Substitutions in a nanobody designed against a ribonuclease P protein

The surface covered by the nanobody lay on the protein component of ribonuclease P from Ignavibacteria. It comprised one face of the C-terminal helix, an adjacent stretch of β-sheet and the residues flanking that sheet. All structures and binding outcomes described here were computed, and none has been tested in the laboratory.

Target sequence: MKRCGLSKSEKIKSKKDFERLFTKGTTYISSGKEIKINYAISVNAEFSGVSFAVAVSKKSGTAVWRNRIKRLIRVSYRKNKSELVNICKSKRARLEIIFSPYELNQALKKHVKLNDIEPTVIEIITKLKYIV

Starting nanobody sequence: QVKLQESGGGLVQPGESLTLSCAVSVRLSSFKSAGWYRQAPGKQREMVASIISSTSPYYLDSVKGRFTVSRDNTKNTVKLQMNSLKPEDTAIYYCNAFRHGSKIGIDYWGQGTQVTVSS

Folding the sequences together gives this model.
């Protein structure tokens, strides 16, 4: 049993899945425009639950900055995912989500902390619970 | 165009109550959810409460048990009953409605109403 991490089915890994979500998925931009998601919902899927990834453009900052953004979004998601995952399972739905910085890069905000990210992730997760 | 108009803000003492109301210019049923955000000076805007027709409302942990969100589809209004108000509830409160289309989700916002709870 995985306690704090993500299982294989909870991770979006393939280039084909990323491309599908970016081109055919639904877009939502957070209220403060810091974070964008690209997502898709499948009903009666073989896997029910949430598949998750973070994509950060190389143009947004240095590798150190980008890795910190990825970590902060992943931590925020893991801390807040449980009800969303449970709703997906109860409805036999698979929700696939890519999180990306939108109006957020190293030039705009050099030093990013969890409190700068987690409220935005909570907003996004809450809205996703409504659409499943 | 979609327009949201807040009312009911003001200055109150700790422990008192306020009711915020938001008039929406189109049918509420056209939105996936509606609710309230707040922003205190120097703080990030945060979702306070949100409601849809088919699930339990969302509440920010710090307001659970004190605030109640409701919607009236006949009057096209969203309300926030705020009880047992505390100084930390002081903020500009914004009405929000969220529409989900096949390609994009869109938020609609009111101009905000000030709530001040004296310390």
């Amino acid at each position: 049993m995985k306690r704090c991490g993500l299982s294989k089915s909870e991770k979006i890994k393939s280039k084909k899945d990323f491309e599908r979500l970016f081109t055919k998925g639904t877009t939502y931009i957070s209220s403060g425009k810091e974070i964008k998601i690209n997502y898709a919902i499948s009903v009666n899927a073989e896997f029910s639950g949430v598949s998750f990834a973070v994509a950060v453009s190389k143009k947004s900052g240095t590798a150190v900055w980008r890795n910190r953004i990825k970590r902060l979004i992943r931590v925020s998601y893991r801390k807040n995912k449980s009800e969303l995952v449970n709703i997906c399972k109860s409805k036999r739905a698979r929700l696939e989500i890519i999180f990306s910085p939108y109006e957020l890069n190293q030039a705009l905000k050099k030093h990013v902390k969890l409190n700068d990210i987690e409220p935005t992730v909570i907003e996004i997760i809450t809205k996703l619970k409504y659409i499943v | 165009q979609v327009k949201l108009q807040e009312s009911g803000g003001g200055l109150v003492q700790p422990g008192e109550s306020l009711t915020l109301s938001c008039a929406v210019s189109v049918r509420l049923s056209s939105f996936k959810s509606a609710g309230w955000y707040r922003q205190a000076p120097g703080k990030q805007r945060e979702m306070v409460a949100s409601i849809i027709s088919s699930t339990s409302p969302y509440y920010l942990d710090s307001v659970k048990g004190r605030f109640t969100v409701s919607r009236d589809n006949t009057k096209n209004t969203v309300k926030l009953q705020m009880n047992s108000l505390k100084p930390e509830d002081t903020a500009i409160y914004y009405c929000n409605a969220f529409r989900h289309g096949s390609k994009i989700g869109i938020d609609y916002w009111g101009q905000g109403t000030q709530v001040t709870v004296s310390s």

Numbering runs sequentially along each chain and follows no antibody scheme. In the starting model, the nanobody's CDR3 loop paired with the target strand at T27, while CDR1 and CDR2 met target Y130. Framework residues Y37 and M47 lay against the target helix near E123 and K127. Each variant was compared with the parent sequence, meaning the best design up to that point. All substitutions were in the nanobody.

The first variant combined S33G in CDR1, S50G and Y58F in CDR2, and F98E in CDR3. Predicted binding was much weaker, and no reliable complex was modelled. In the parent, S33 and S50 had rested on target Y130, with S50 also hydrogen bonding to it, and Y58 had touched target T126. F98 had sat among target Y28, K127 and I131. Placing a carboxylate in that largely nonpolar site was plausibly costly, although the four effects could not be separated.

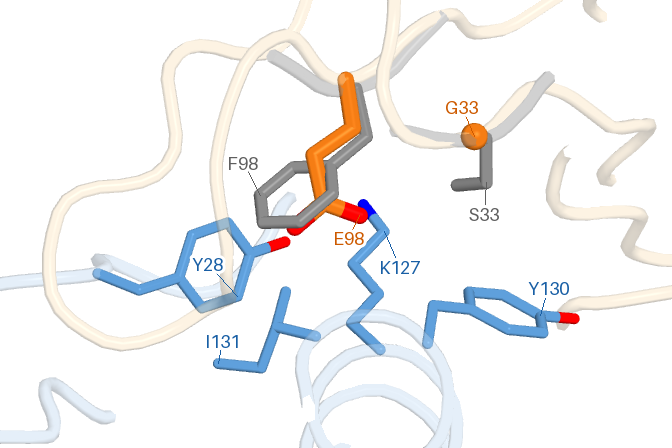
F98E and S33G, laid onto the parent's pose near target Y28, K127, Y130 and I131, with old side chains gray, new ones orange and target residues blue. In every panel, a dashed line is a polar contact in that particular model; the description keeps to bonds found in a majority of the models.

I52V in CDR2, together with N96D, F98W and D107N in CDR3, was predicted to weaken binding greatly. D107 had formed a salt bridge with target K127 and a hydrogen bond with target Y28. Asparagine removed the charge that the bridge required, while tryptophan demanded more room at position 98. I52 had lain against target Y130, and N96 had only grazed K127. With the variant's placement uncertain, the cause remained open.

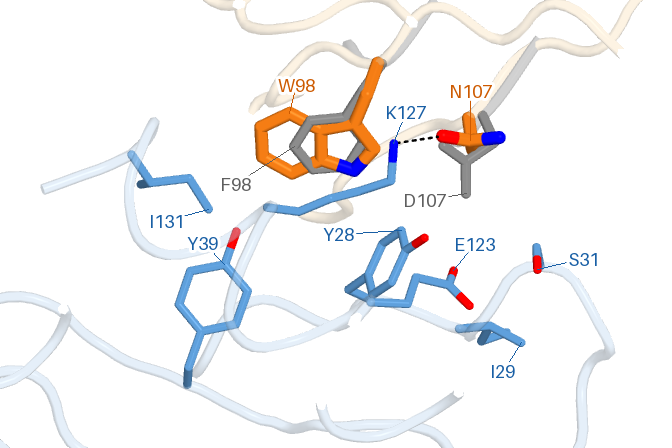
F98W and D107N near target Y28, E123, K127 and I131.

Predicted binding was also much weaker with S50Q and I52V in CDR2 plus G101F and S102V in CDR3. No dependable pose emerged. The longer glutamine may not have fitted where S50 bonded to target Y130. The CDR3 substitutions put hydrophobic bulk beside target T26, which G101 had brushed and S102 had held through a backbone hydrogen bond.

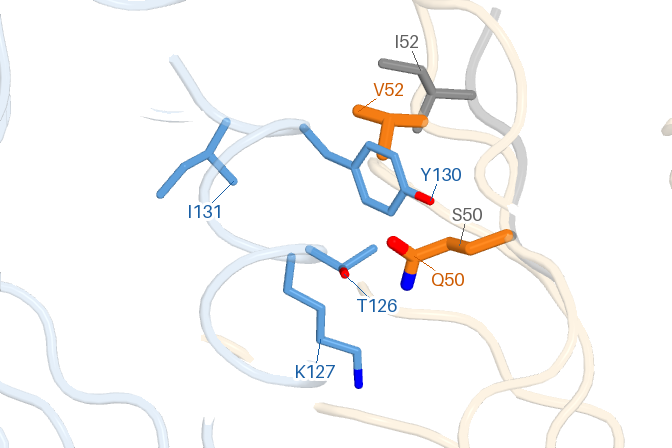
S50Q and I52V, laid onto the parent's pose near target T126, K127, Y130 and I131.

Four CDR3 substitutions, N96F, H100P, I104R and D107E, sharply weakened predicted binding and left the complex poorly defined. Proline could not reproduce the hydrogen bond from H100 to target Y39, and it would also constrain the loop. Glutamate kept the charge at 107 but extended it, possibly out of position for target K127. N96 and I104 had been marginal contacts.

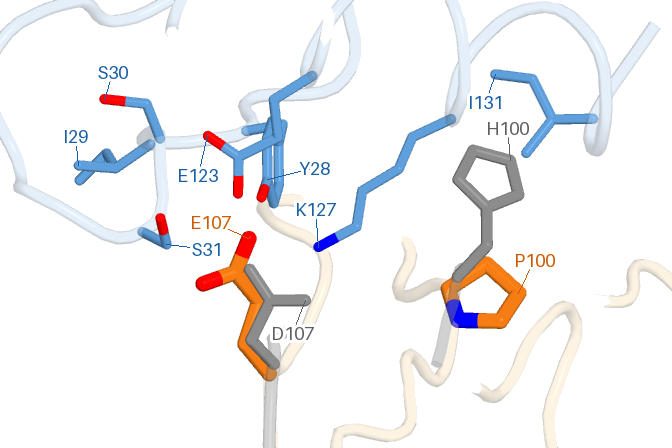
D107E and H100P, laid onto the parent's pose near target Y28, E123, K127 and I131.

K103R alone, in CDR3, was predicted to strengthen binding. The lysine had engaged target T27 only through backbone pairing. Arginine kept that pairing, lay against target K24, and formed hydrogen bonds to the backbone of target T23, K24 and G25. Its guanidinium group offers several donors, which probably suited the carbonyls exposed where this short helix ends. The variant became the parent sequence.

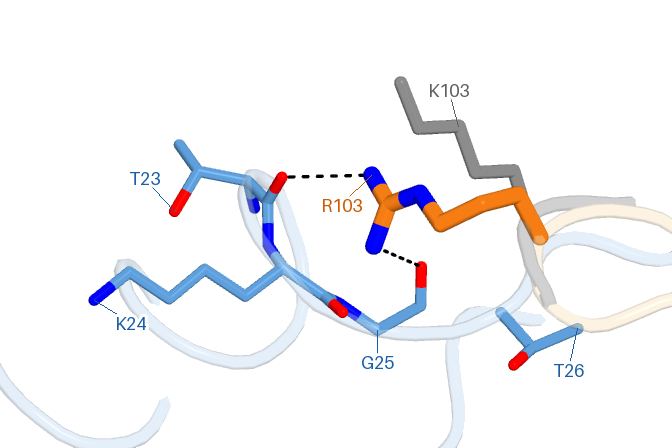
K103R beside target T23, K24, G25 and T26.

With S50T, I51V and I52V in CDR2 and D107Q in CDR3, predicted binding was far weaker. The CDR2 substitutions were conservative, but all were at positions touching or grazing target Y130. Glutamine at 107 again removed the charge paired with target K127. Either region could have been responsible, since the model gave no trustworthy arrangement.

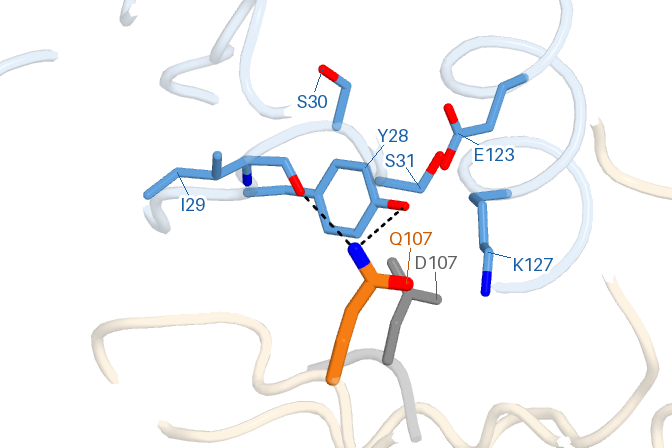
D107Q near target Y28, S31, E123 and K127.

The combination of S33H, S50V and R103N, one in each CDR, was predicted to weaken binding severely. The nanobody no longer had a well-defined position. Asparagine was probably too short to reach the backbone of target T23 to G25 as arginine had. Next to target Y130, valine lacked the hydroxyl of S50, and histidine added bulk in place of S33.

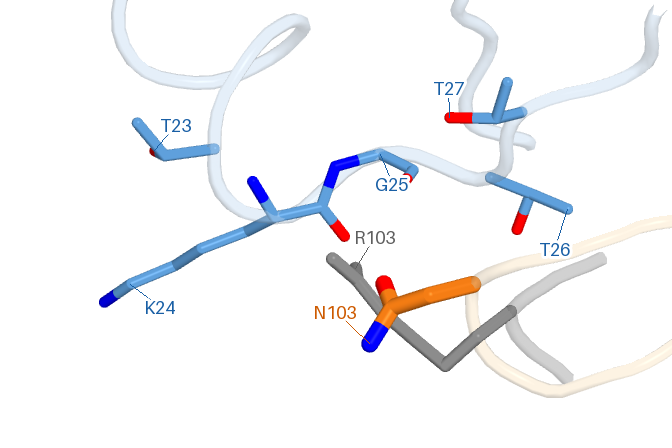
R103N near target residues T23 through T27.

The single CDR3 substitution F98Y made predicted binding much weaker. The parent's phenylalanine had rested against target Y28 and K127, and adding one hydroxyl was enough to leave the pose unresolved. This suggested an enclosed site with no room or bonding partner for a polar tip, consistent with the earlier variants carrying glutamate or tryptophan there.

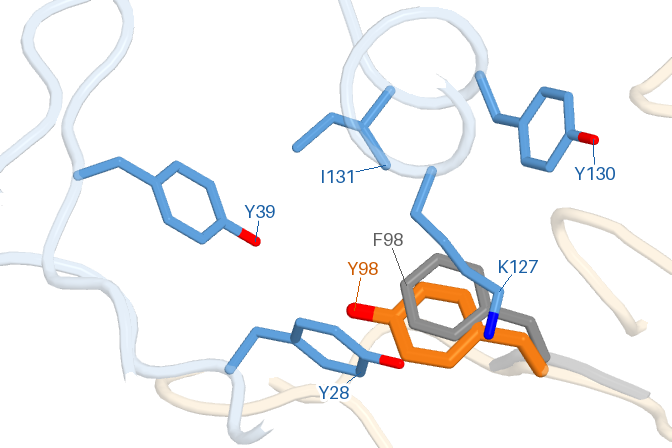
F98Y, laid onto the parent's pose near target Y28, Y39, K127, Y130 and I131.

I52S alone, in CDR2, made predicted binding much stronger, and the variant became the parent sequence. Both isoleucine and serine lay against target Y130, so the contacts did not explain the gain. A small, polar side chain may have let the loop settle more easily around the ring. Valine, which is branched like isoleucine, had appeared only alongside other substitutions and could not confirm this.

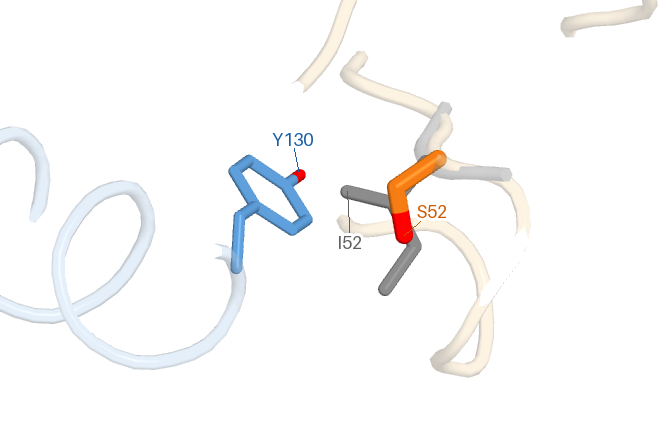
I52S beside target Y130.

K32F in CDR1 weakened predicted binding. The lysine had only skimmed target Y130 and I131, whereas phenylalanine packed against I131. Nanobody S50 gained a backbone hydrogen bond with Y130, and H100 came against target T26. However, the hydrogen bonds from nanobody Q44 to target T120 and from nanobody S102 to T26 disappeared. The new packing may have come at the price of a shifted fit elsewhere.

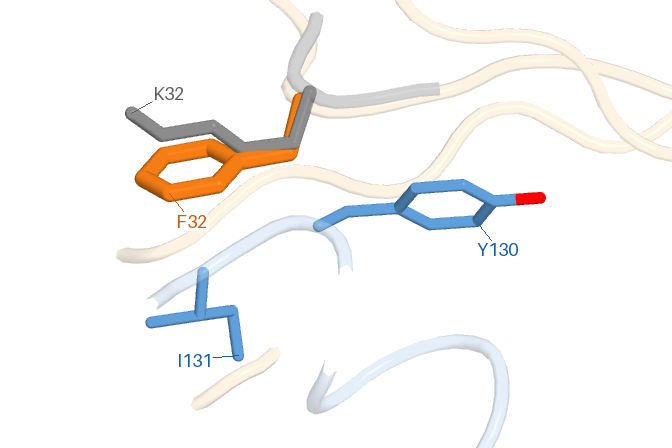
K32F beside target Y130 and I131.

For N96L, at the base of CDR3, predicted binding was far weaker and no credible pose was obtained. The asparagine had scarcely reached target K127, so lost contact was an unlikely explanation. It may instead have supported the shape of the loop or the polar surroundings of K127.

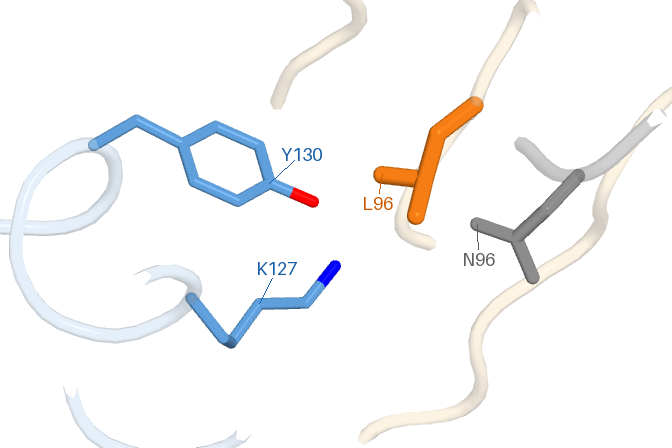
N96L near target K127 and Y130.

S54G and T55S in CDR2, combined with G105K in CDR3, were predicted to weaken binding considerably. Position 54 lost its faint contact with target Y130, while S55 settled against that ring. K105 reached target Y28 and I131 and hydrogen bonded to target Y39, but the backbone pairing that G105 had made with target T27 was gone. Nanobody S102 also lost its bond to target T26, and R103 its packing on target K24. The new contacts apparently did not compensate for a loosened hold on the strand.

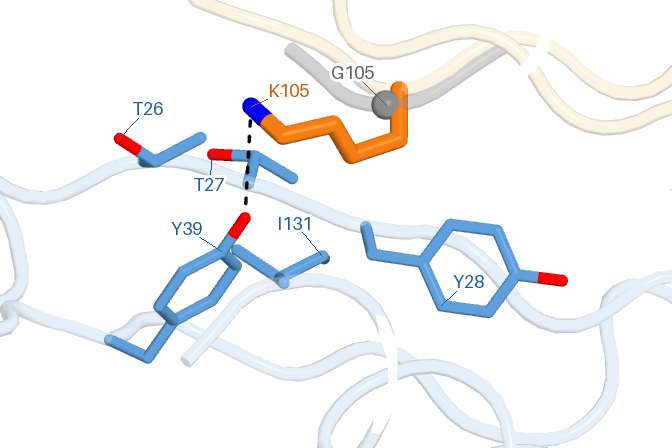
G105K near target T26, T27, Y28, Y39 and I131.

Predicted binding fell steeply with the CDR3 substitutions F98W, S102Y and G105Y. These placed large rings at the site between target Y28, K127 and I131 and at positions whose backbone had bonded to target T26 and T27. Crowding was a reasonable inference, but there was no reliable model in which to check it.

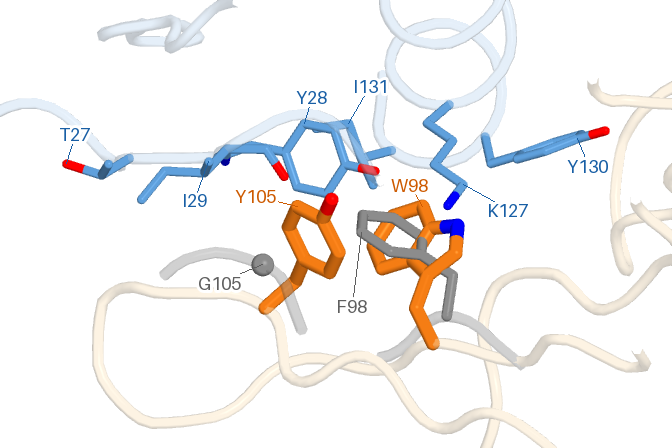
G105Y and F98W, laid onto the parent's pose near target T27, Y28, K127, Y130 and I131.

G105N by itself also gave much weaker predicted binding, with no settled pose. The glycine had paired with the backbone of target T27. A side chain here would probably point toward target Y28 and I131, as the lysine had, and those surfaces offer little to a short polar amide.

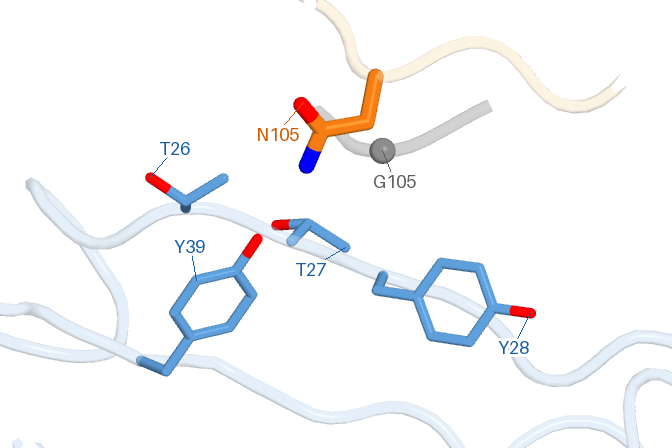
G105N, laid onto the parent's pose near target T26, T27, Y28 and Y39.

K32F in CDR1, with S102G, I104E and G105L in CDR3, was predicted to strengthen binding. L105 kept the backbone pairing with target T27 and added nonpolar packing on target Y28 and I131. F32 also met I131, E104 remained peripheral, and G102 gave up the bond to target T26. At target Y130, nanobody T55 gained packing and Y58 a backbone hydrogen bond, while S50 exchanged its side-chain bond for a backbone one. Nanobody F98 drew away from Y28, and H100 from I131.

Leucine plausibly suited this hydrophobic patch better than lysine or asparagine, although its contribution was not isolated. K32F had weakened predicted binding on its own, so it was either offset here or dependent on the other changes. All four substitutions passed into the parent sequence.

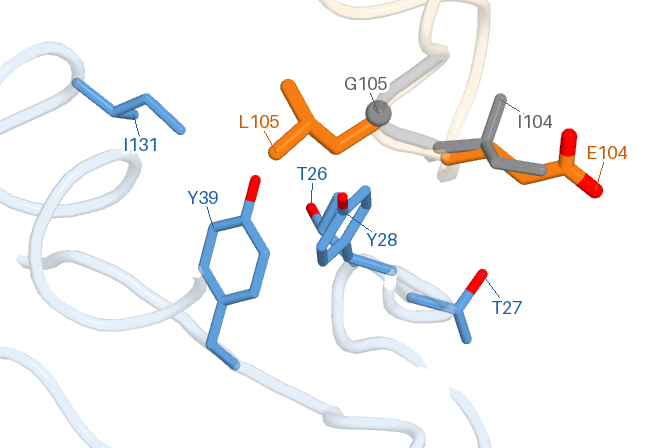
G105L and I104E near target T26, T27, Y28, Y39 and I131.

P57D in CDR2, together with E104S, L105S and D107E in CDR3, produced much weaker predicted binding and an indeterminate complex. Positions 57 and 104 had been at the margins of the interface. Serine removed the nonpolar side chain that had covered target Y28 and I131, and glutamate again lengthened the partner of target K127. Either change could have unsettled CDR3.

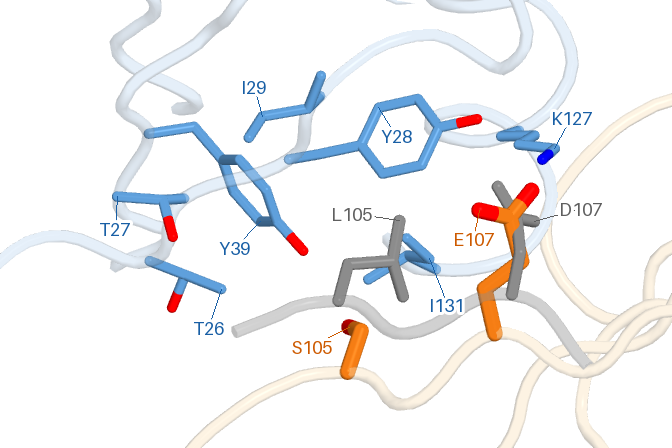
D107E and L105S, laid onto the parent's pose near target T27, Y28, K127 and I131.

Y58L in CDR2, with N96S and H100W in CDR3, was predicted to weaken binding substantially. Y58 had covered target I122 and T126, a surface that leucine might span less well. Tryptophan probably could not match the geometry of the histidine's bond to target Y39, and N96 had already proved sensitive. No convincing pose was available to distinguish these possibilities.

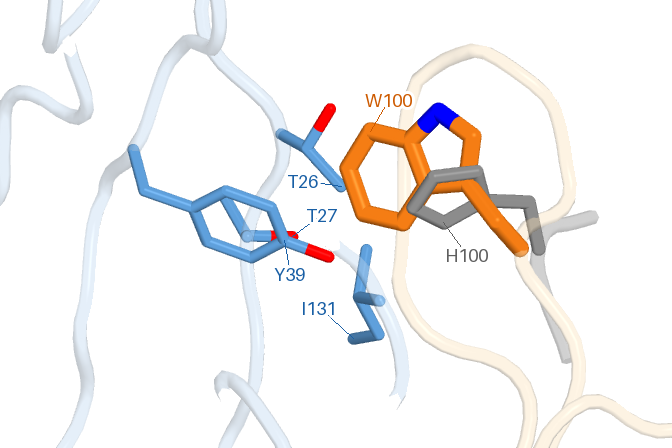
H100W, laid onto the parent's pose near target T26, T27, Y39 and I131.

S33G in CDR1, with T55G and P57T in CDR2, gave stronger predicted binding and was retained. G33 now only grazed target Y130, G55 lost steady contact with it, and position 57 stayed marginal. Nanobody S50 recovered its side-chain hydrogen bond to Y130, while F98 lost contact with target I131. Trimming the surrounding side chains may have let Y130 seat better against S50, though no single substitution could be credited. The result also suggested that S33G had not been the main liability in the first variant.

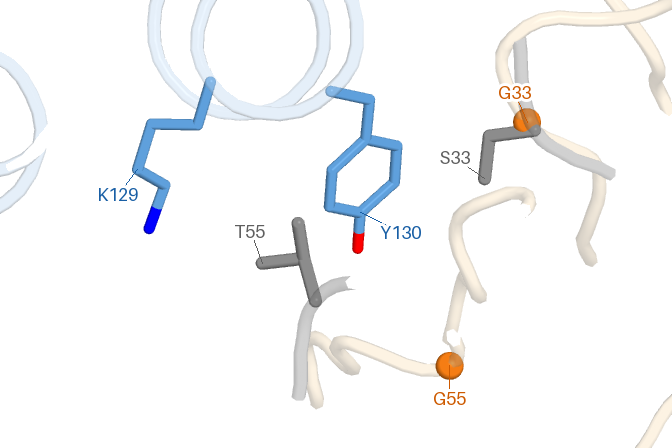
S33G and T55G near target K129 and Y130.

This variant was the best design overall, with a confidently modelled interface and much stronger predicted binding than the starting nanobody. It carried K32F, S33G, I52S, T55G, P57T, S102G, K103R, I104E and G105L.

Final nanobody sequence: QVKLQESGGGLVQPGESLTLSCAVSVRLSSFFGAGWYRQAPGKQREMVASISSSGSTYYLDSVKGRFTVSRDNTKNTVKLQMNSLKPEDTAIYYCNAFRHGGRELIDYWGQGTQVTVSS

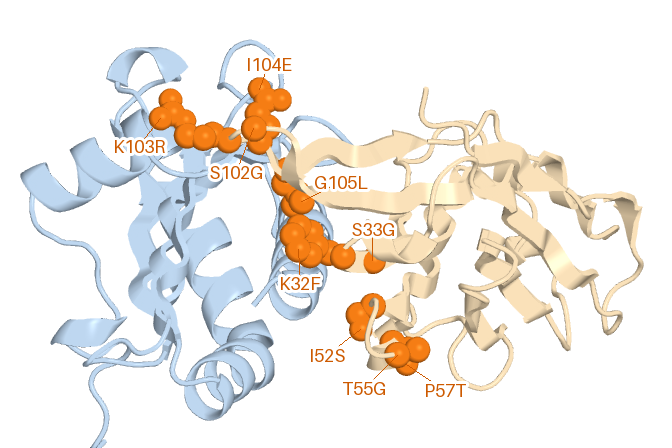
The final complex, with the target pale blue, the nanobody pale orange and side chains that differ from the start shown as orange spheres.

On the target's strand side, the predictions favored backbone pairing with T27 through nanobody positions 103 and 105. The preferred design had arginine at 103 reaching the target backbone near T23, leucine at 105 covering target Y28 and I131, and histidine at 100 bonding to target Y39. Along the helix, it kept phenylalanine at 98 and aspartate at 107 against target K127, supported by nanobody Y37, M47 and Y58. Target Y130 was best accommodated by small residues, notably serine at 50 and 52, with F32 alongside.

The predictions most clearly disfavored tyrosine at 98, leucine at 96 and asparagine at 105, each tested alone. Every variant that replaced S50, H100 or D107 also had much weaker predicted binding, though always with other substitutions present. New side-chain contacts were not enough when the existing hydrogen bonds along the target strand were lost.